Scientist: What surface of the target does this binder cover?

Colleague: Mostly a face of beta strands and the adjoining loops, where hydrophobic side chains lie among charged ones. The target is the allosteric (dimerisation) domain-containing protein of 2-isopropylmalate synthase LeuA, from Actinomycetes. Every structure here is computed, and each verdict rests on a predicted interface, not on measured affinity.

Scientist: The target sequence is: MNSAAHHSTRTSGSAATTSNPFTERYGRRLPRGFADEAAGMNWRTMVDTFAPSTDRFHLADFSRRPLGRGITAYEAILATRTPQDEPGNFTAHRLTTRSCGDLTAMSDMLGSVGAPAEIEKFHQYEGTAFDGTESWCTIIRATCGRRSTWALGFGRDSTEASIAALLSAATRLHLR

The starting minibinder, of 80 residues, is: MRPFIHLNINYVLVIVEQKKTGELRAFAFEYENLEEYSKEELEELAAEVAEKVAEKLKKEYGEDPSDVYIYVYIFLNFPR

Computed backbone of the complex, before any changes:
Amino acid sequence: MNSAAHHSTRTSGSAATTSNPFTERYGRRLPRGFADEAAGMNWRTMVDTFAPSTDRFHLADFSRRPLGRGITAYEAILATRTPQDEPGNFTAHRLTTRSCGDLTAMSDMLGSVGAPAEIEKFHQYEGTAFDGTESWCTIIRATCGRRSTWALGFGRDSTEASIAALLSAATRLHLR
Amino acid sequence: MRPFIHLNINYVLVIVEQKKTGELRAFAFEYENLEEYSKEELEELAAEVAEKVAEKLKKEYGEDPSDVYIYVYIFLNFPR
């Protein structure tokens, strides 16, 4: 029995009892380190902060060709821009790599265009978005040298959400 | 109530490949709620954006659009 709940929903000086918007959507708690950084954010602010999707990178034609023995040949077109470029003007890179997994391949490709990001922590959730659509969310902590960041990615499946999270992390590590 | 409306920003990416060299350039355009478009509407949008880029090449860069291949990608982004 919570006696404060009988008279008000206010608690003295603590946000610890406040439901966060991630838990409301996915029925899960945020990873502790991320929860601290996202404390007090509404959903829009959380997504805008940790899932910047659009000013630095666009990924097209991500494809796989298995080579055997756990190695896959990856190919993609990655469009990149810098602050010096005109808005909407990107440089396109046709990239290939051989790797044992999708995210390792994407990390290699990001490194080749000057935006390295290595995954340190990985969390993934399956849920239902507001409109009833099945949605995957990946939360990662990624690093470049001594810099680290949390990032979010969403998608229709596990892989799409994870690639989106890694692109968001690279954006945050290399764009402020 | 949760504010989902502004999470549906979508992009149309245009890749321009120079026929002689294979050099690539890209242009991105922002749109909202492309998930609500019909297939026919998306096809019309792709054609309009490709034409816009072809005209940009001619007017701003002095390039003949017949010297390039133009590819259009529509990204449906659902950060939820």

What happens with binder replacements E17H+A26P+Y73F?

Colleague: All three sit in strands. Glu17 grazes target Arg94, Ala26 pairs its backbone with target Phe90, and Tyr73 hydrogen-bonds to target Asp61. The mutant is computed to be strongly unfavorable, with no reliable binding geometry. Proline lacks a backbone NH and may disrupt strand pairing, though its effect is not isolated.

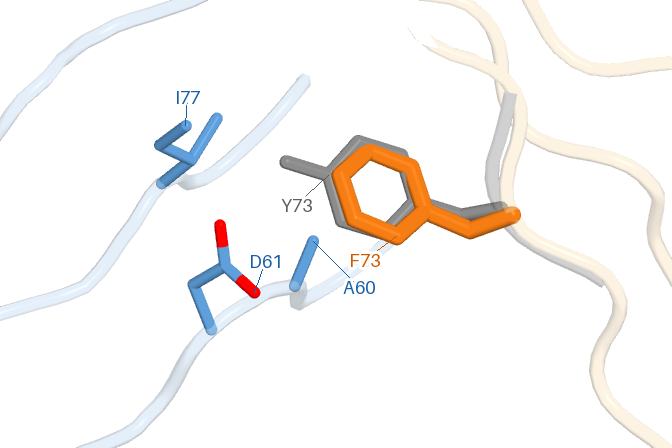
Binder Y73F is overlaid on the earlier pose near target Ala60, Asp61 and Ile77, with the old side chain gray, the new orange and target residues blue. Here and below, any dashes link polar atoms that lie close in one sampled model; some don't hold up in repeat predictions, and the text doesn't count them.

Scientist: What about F4S+P79G+R80A?

Colleague: Of these loop residues, only Arg80 keeps even light contact, including with target Trp43 and Phe154. The combination is computed to be favorable and becomes the parent sequence, on which later mutants build. Ala80 rests against target Phe154, Gly79 brushes nearby aromatics, and Ser4 has no stable partner. A smaller, more flexible tail may settle more easily.

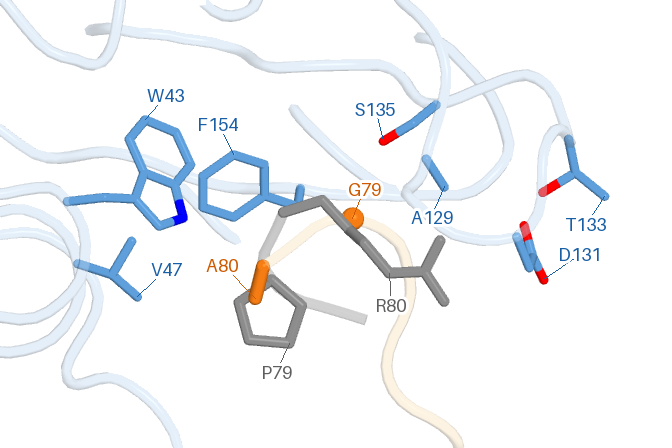
Binder R80A+P79G is shown near target Trp43, Ser135 and Phe154.

Scientist: And L13P+F78Y+G79P?

Colleague: Leu13, in the first strand, covers target His58 and Ala79, while Phe78 meets target Arg156, next to the lightly engaged Gly79. This is computed to be unfavorable, so the parent sequence stands. The binder shifts, Pro13 keeps only target His58, and Tyr78 moves to target Glu160 and Ile163. Proline may distort the strand and stiffen the tail.

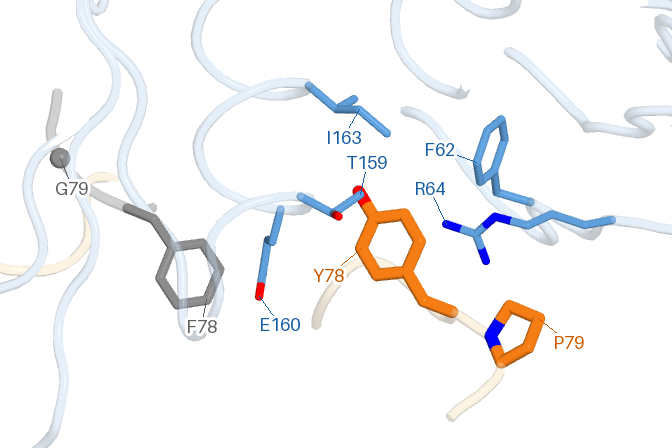
Binder F78Y+G79P appears near target Phe62, Glu160 and Ile163, with the old binder overlaid on the new pose.

Scientist: How does L24M+K56Y+F78L fare?

Colleague: Leu24, in the second strand, lies against target Ala92 and Arg94. Helical Lys56 grazes target Asn89, and Phe78 meets target Arg156. The computed effect is unfavorable. In a shifted pose Met24 gains a backbone hydrogen bond to target Ala92, but Tyr56 and Leu78 lose steady contact, which may outweigh it.

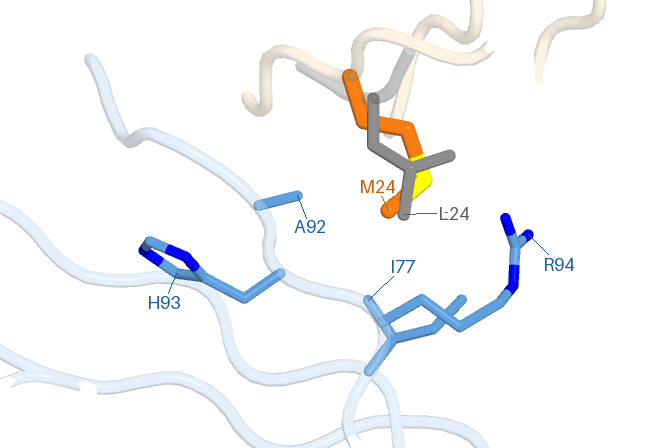
Binder L24M is shown with target Ala92, His93 and Arg94.

Scientist: What about I5F+L24K?

Colleague: Ile5, in the N-terminal loop, has no regular partner, and Leu24 contacts target Ala92 and Arg94. This pair is computed to be strongly unfavorable, and the binder cannot be placed with confidence. Lysine beside the target's arginine may be repelled, although the bulkier Phe5 could also matter.

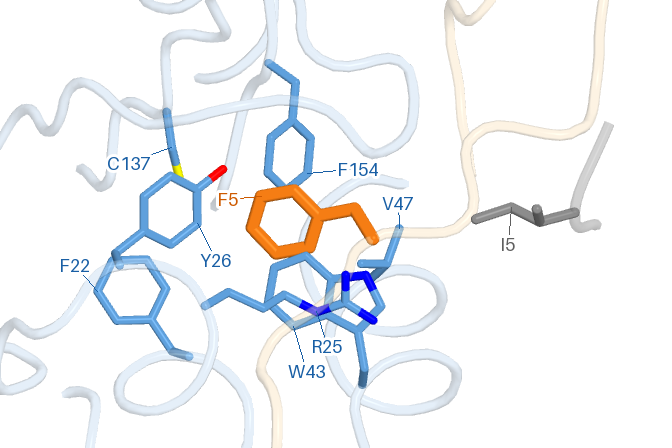
Binder I5F is overlaid on the earlier pose near target Tyr26, Trp43 and Phe154.

Scientist: And L24F+F27L+K56R?

Colleague: Leu24 has those same partners, while Phe27, on the same strand, leans on target Asn89, which Lys56 grazes. The mutant is computed to be strongly unfavorable. Phe24 and Arg56 keep their predecessors' contacts, and Leu27 only skims target Gly88 and Asn89. Such modest changes do not explain so large a drop.

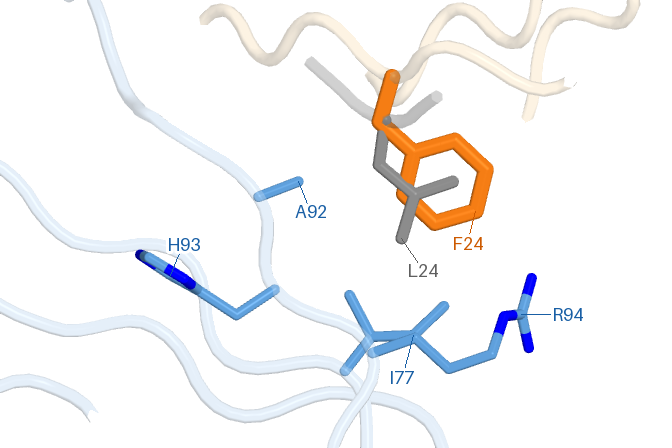
Binder L24F is shown with target Ile77, Ala92 and Arg94.

Scientist: What does H6Y+Y11S+E63I do?

Colleague: Loop residues His6 and Glu63 have no steady contacts, and Tyr11, in the first strand, rests on target Thr54 and His58. Computed to be favorable, this becomes the parent sequence. Tyr6 reaches target Phe154 and Gly155, Ser11 hydrogen-bonds to target His58, and Ile63 stays unengaged. Either the aromatic packing or the new hydrogen bond could account for the gain.

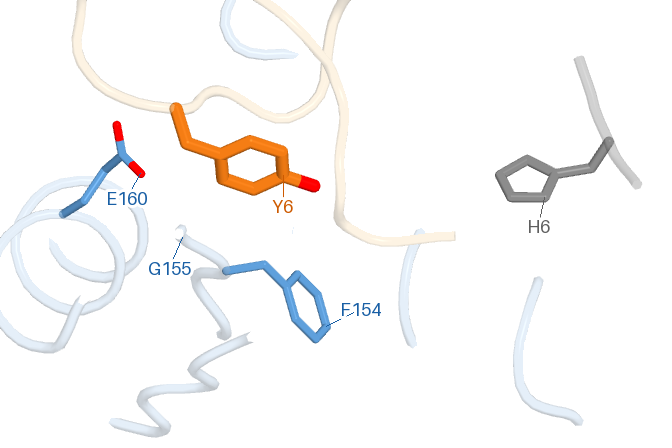
Binder H6Y appears near target Phe154 and Gly155, with the old binder overlaid on the new pose.

Scientist: How about I9Y+A28L?

Colleague: Loop residue Ile9 skims target Ser53 through Asp55. Ala28, in the second strand, touches target Phe90 and pairs its backbone with target Gly88. The result is computed to be strongly unfavorable. Tyr9 meets target Thr54 and Leu28 reaches target His58, but the binder shifts, and its Ser11 and Leu13 both lose that histidine. The added bulk probably displaces them.

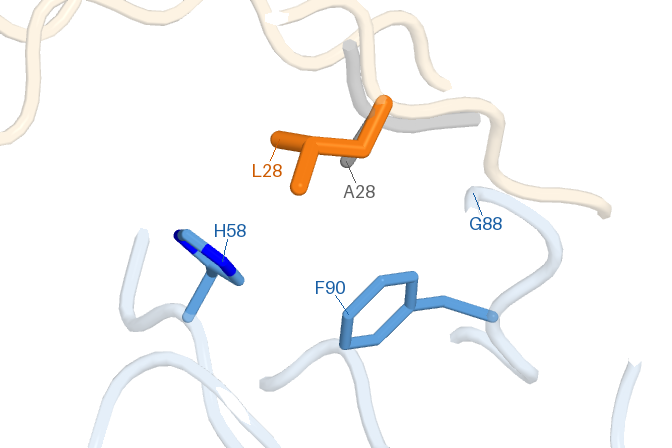
Binder A28L is shown with target His58, Gly88 and Phe90.

Scientist: And L7A+A80R?

Colleague: Loop residue Leu7 lies on target Thr54 and His58, while Ala80 grazes target Trp43. The pair is computed to be favorable and is carried forward. The Ala7 backbone hydrogen-bonds to target Arg44, and the restored Arg80 still only grazes the tryptophan. A smaller residue 7 may let its loop fit better, but the replacements are not tested separately.

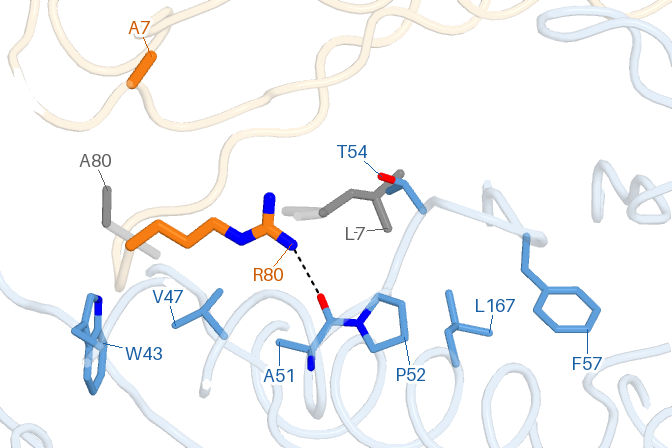
Binder L7A+A80R is shown near target Trp43, Val47 and Thr54.

Scientist: What about Y73M+G79R?

Colleague: Tyr73, in the third strand, covers target Ala60 and hydrogen-bonds to target Asp61. The Gly79 backbone bonds to target Trp43. These replacements are computed to be unfavorable. The pose shifts, Met73 retains only the alanine contact, and Arg79 approaches target Arg44. Charge repulsion and lost hydrogen bonds are plausible costs.

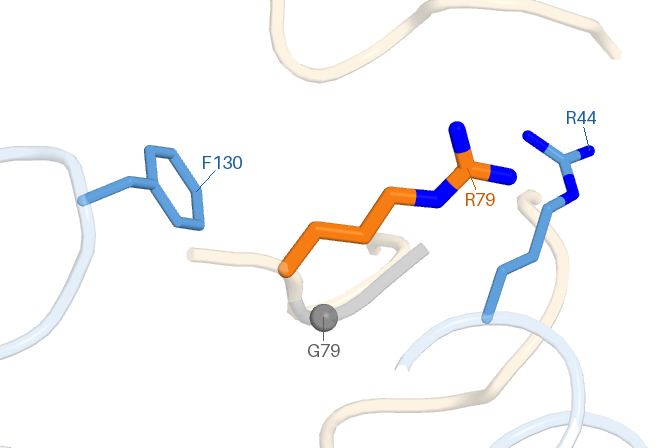
Binder G79R appears near target Arg44 and Phe130, with the old binder overlaid on the new pose.

Scientist: How does S11Q+A26Q compare?

Colleague: Ser11 hydrogen-bonds to target His58, and Ala26 sits against target Phe90 and Ala92. The mutant is computed to be strongly unfavorable, leaving no trustworthy pose. Glutamine may be too long, either to reproduce serine's bond or to fit where the strands meet.

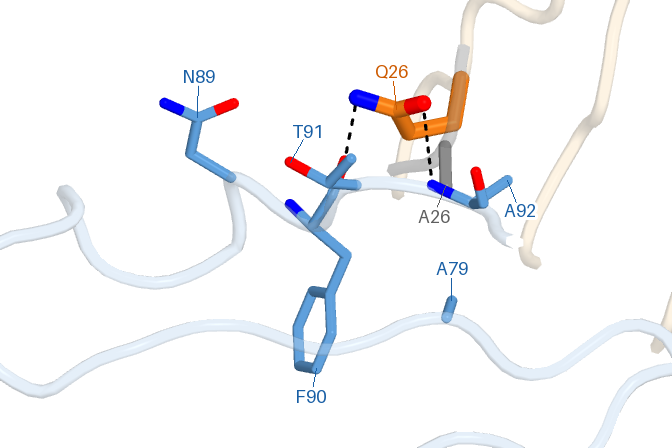
Binder A26Q is shown near target Ala79, Phe90 and Ala92.

Scientist: And R2K+S4G+A28G?

Colleague: Arg2 and Ser4, in the N-terminal loop, lack stable partners, while Ala28 contacts target Gly88 and Phe90. This set is computed to be favorable and gives the new parent sequence. Gly28 keeps its backbone bond, and Lys2 and Gly4 touch only lightly. The binder shifts, and its Ile5 and Tyr6 form backbone hydrogen bonds with target Leu59, although Tyr73 loses target Asp61. Glycine's flexibility may permit this pairing.

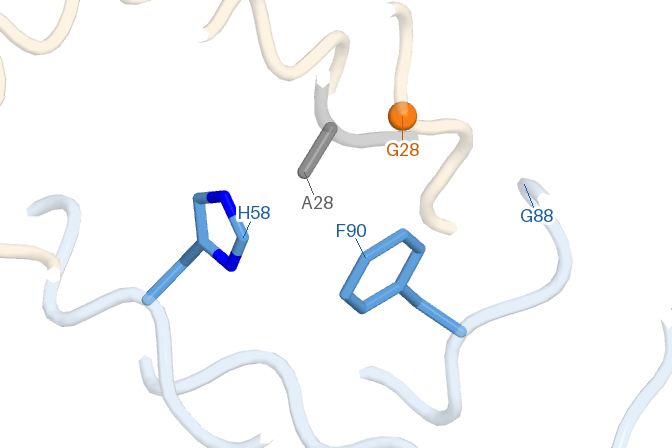
Binder A28G is shown with target His58, Gly88 and Phe90.

Scientist: What does G4N+E17H+A26L do?

Colleague: Gly4 skims target Leu59 and Ala60, Glu17 now forms a salt bridge with target Arg94, and Ala26 touches target Phe90 and Ala92. The computed outcome is strongly unfavorable, with no dependable placement. Losing the negative charge or crowding either small position could be responsible.

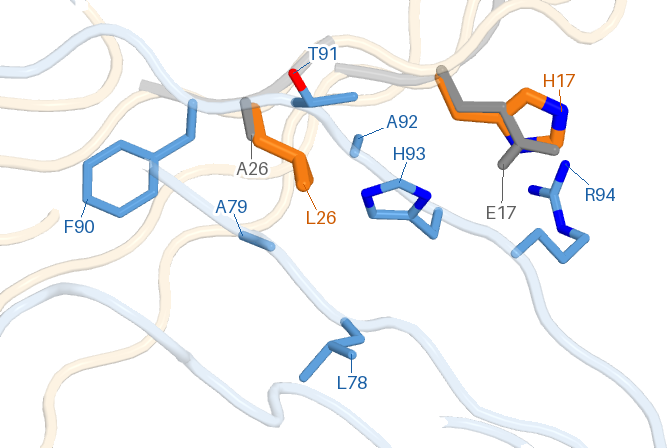
Binder E17H+A26L is overlaid on the earlier pose near target Phe90, Ala92 and Arg94.

Scientist: How about I9L+F27Y+R80L?

Colleague: Ile9 nestles against target Ser53 through Asp55 and His58, and Phe27 grazes target Gly88 and Phe90. Arg80 hydrogen-bonds with target Arg25 and Ala51. The mutant is computed to be unfavorable. Leu9 keeps only target Thr54 and Asp55, Tyr27 remains peripheral, and Leu80 moves onto target Trp43. Binder Asn8 also changes hydrogen-bond partners, so both loops may fit less well.

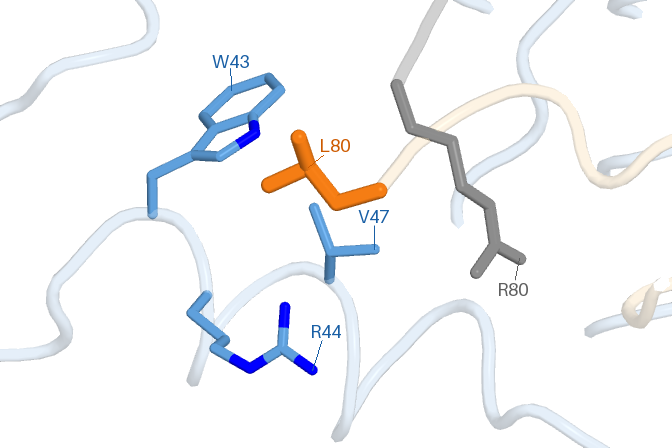
Binder R80L appears near target Trp43, Arg44 and Val47, with the old binder overlaid on the new pose.

Scientist: And G4D+Y6I+G79V?

Colleague: Gly4 skims target Leu59, with which Tyr6 pairs its backbone while contacting target Ala164 and Leu167. The Gly79 backbone bonds to target Arg25 and Ser135. This is computed to be strongly unfavorable. In a shifted pose Val79 gains hydrophobic contacts, but Asp4 disengages, and Ile5 and Ile6 no longer pair with the target strand, which is probably the larger effect.

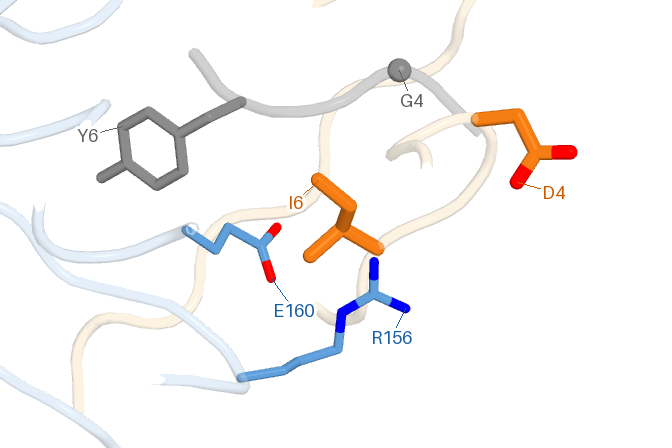
Binder G4D+Y6I appears near target Arg156 and Glu160, with the old binder overlaid on the new pose.

Scientist: Which design is best overall?

Colleague: The one carrying R2K+F4G+H6Y+L7A+Y11S+A28G+E63I+P79G relative to the start. It is computed to be far more favorable, with a confident predicted interface: MKPGIYANINSVLVIVEQKKTGELRAFGFEYENLEEYSKEELEELAAEVAEKVAEKLKKEYGIDPSDVYIYVYIFLNFGR

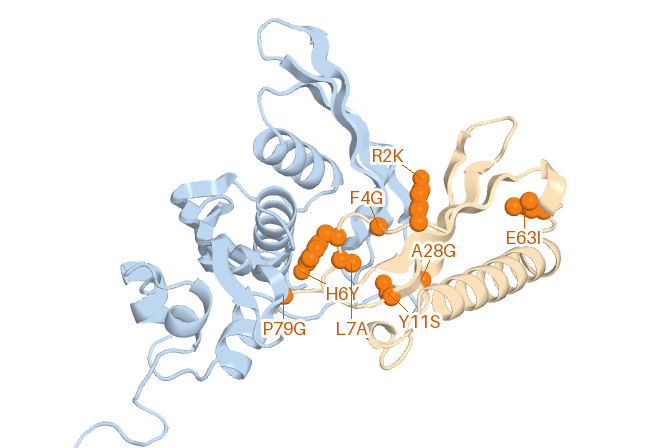
The final complex shows the target in pale blue and the binder in pale orange, with side chains that differ from the start as orange spheres.

Scientist: So what does this target want from a binder?

Colleague: The predictions favor backbone pairing, from binder Ile5 and Tyr6 to target Leu59 and from binder Gly28 to target Gly88. Hydrophobic binder residues Leu13, Ile15, Leu24, Ala26, Tyr73 and Phe75 cover the target's strands. Binder Ser11 offers a short hydroxyl to target His58, and binder Glu17 an acid to target Arg94.

They also favor small side chains at binder positions 4, 7, 26, 28 and 79, and keeping leucine at 24. They disfavor proline in the contacting strands, bulk at 26 or 28, and positive charge at 24 or 79, near target arginines. Because every mutant combines replacements, each single-position preference remains an inference.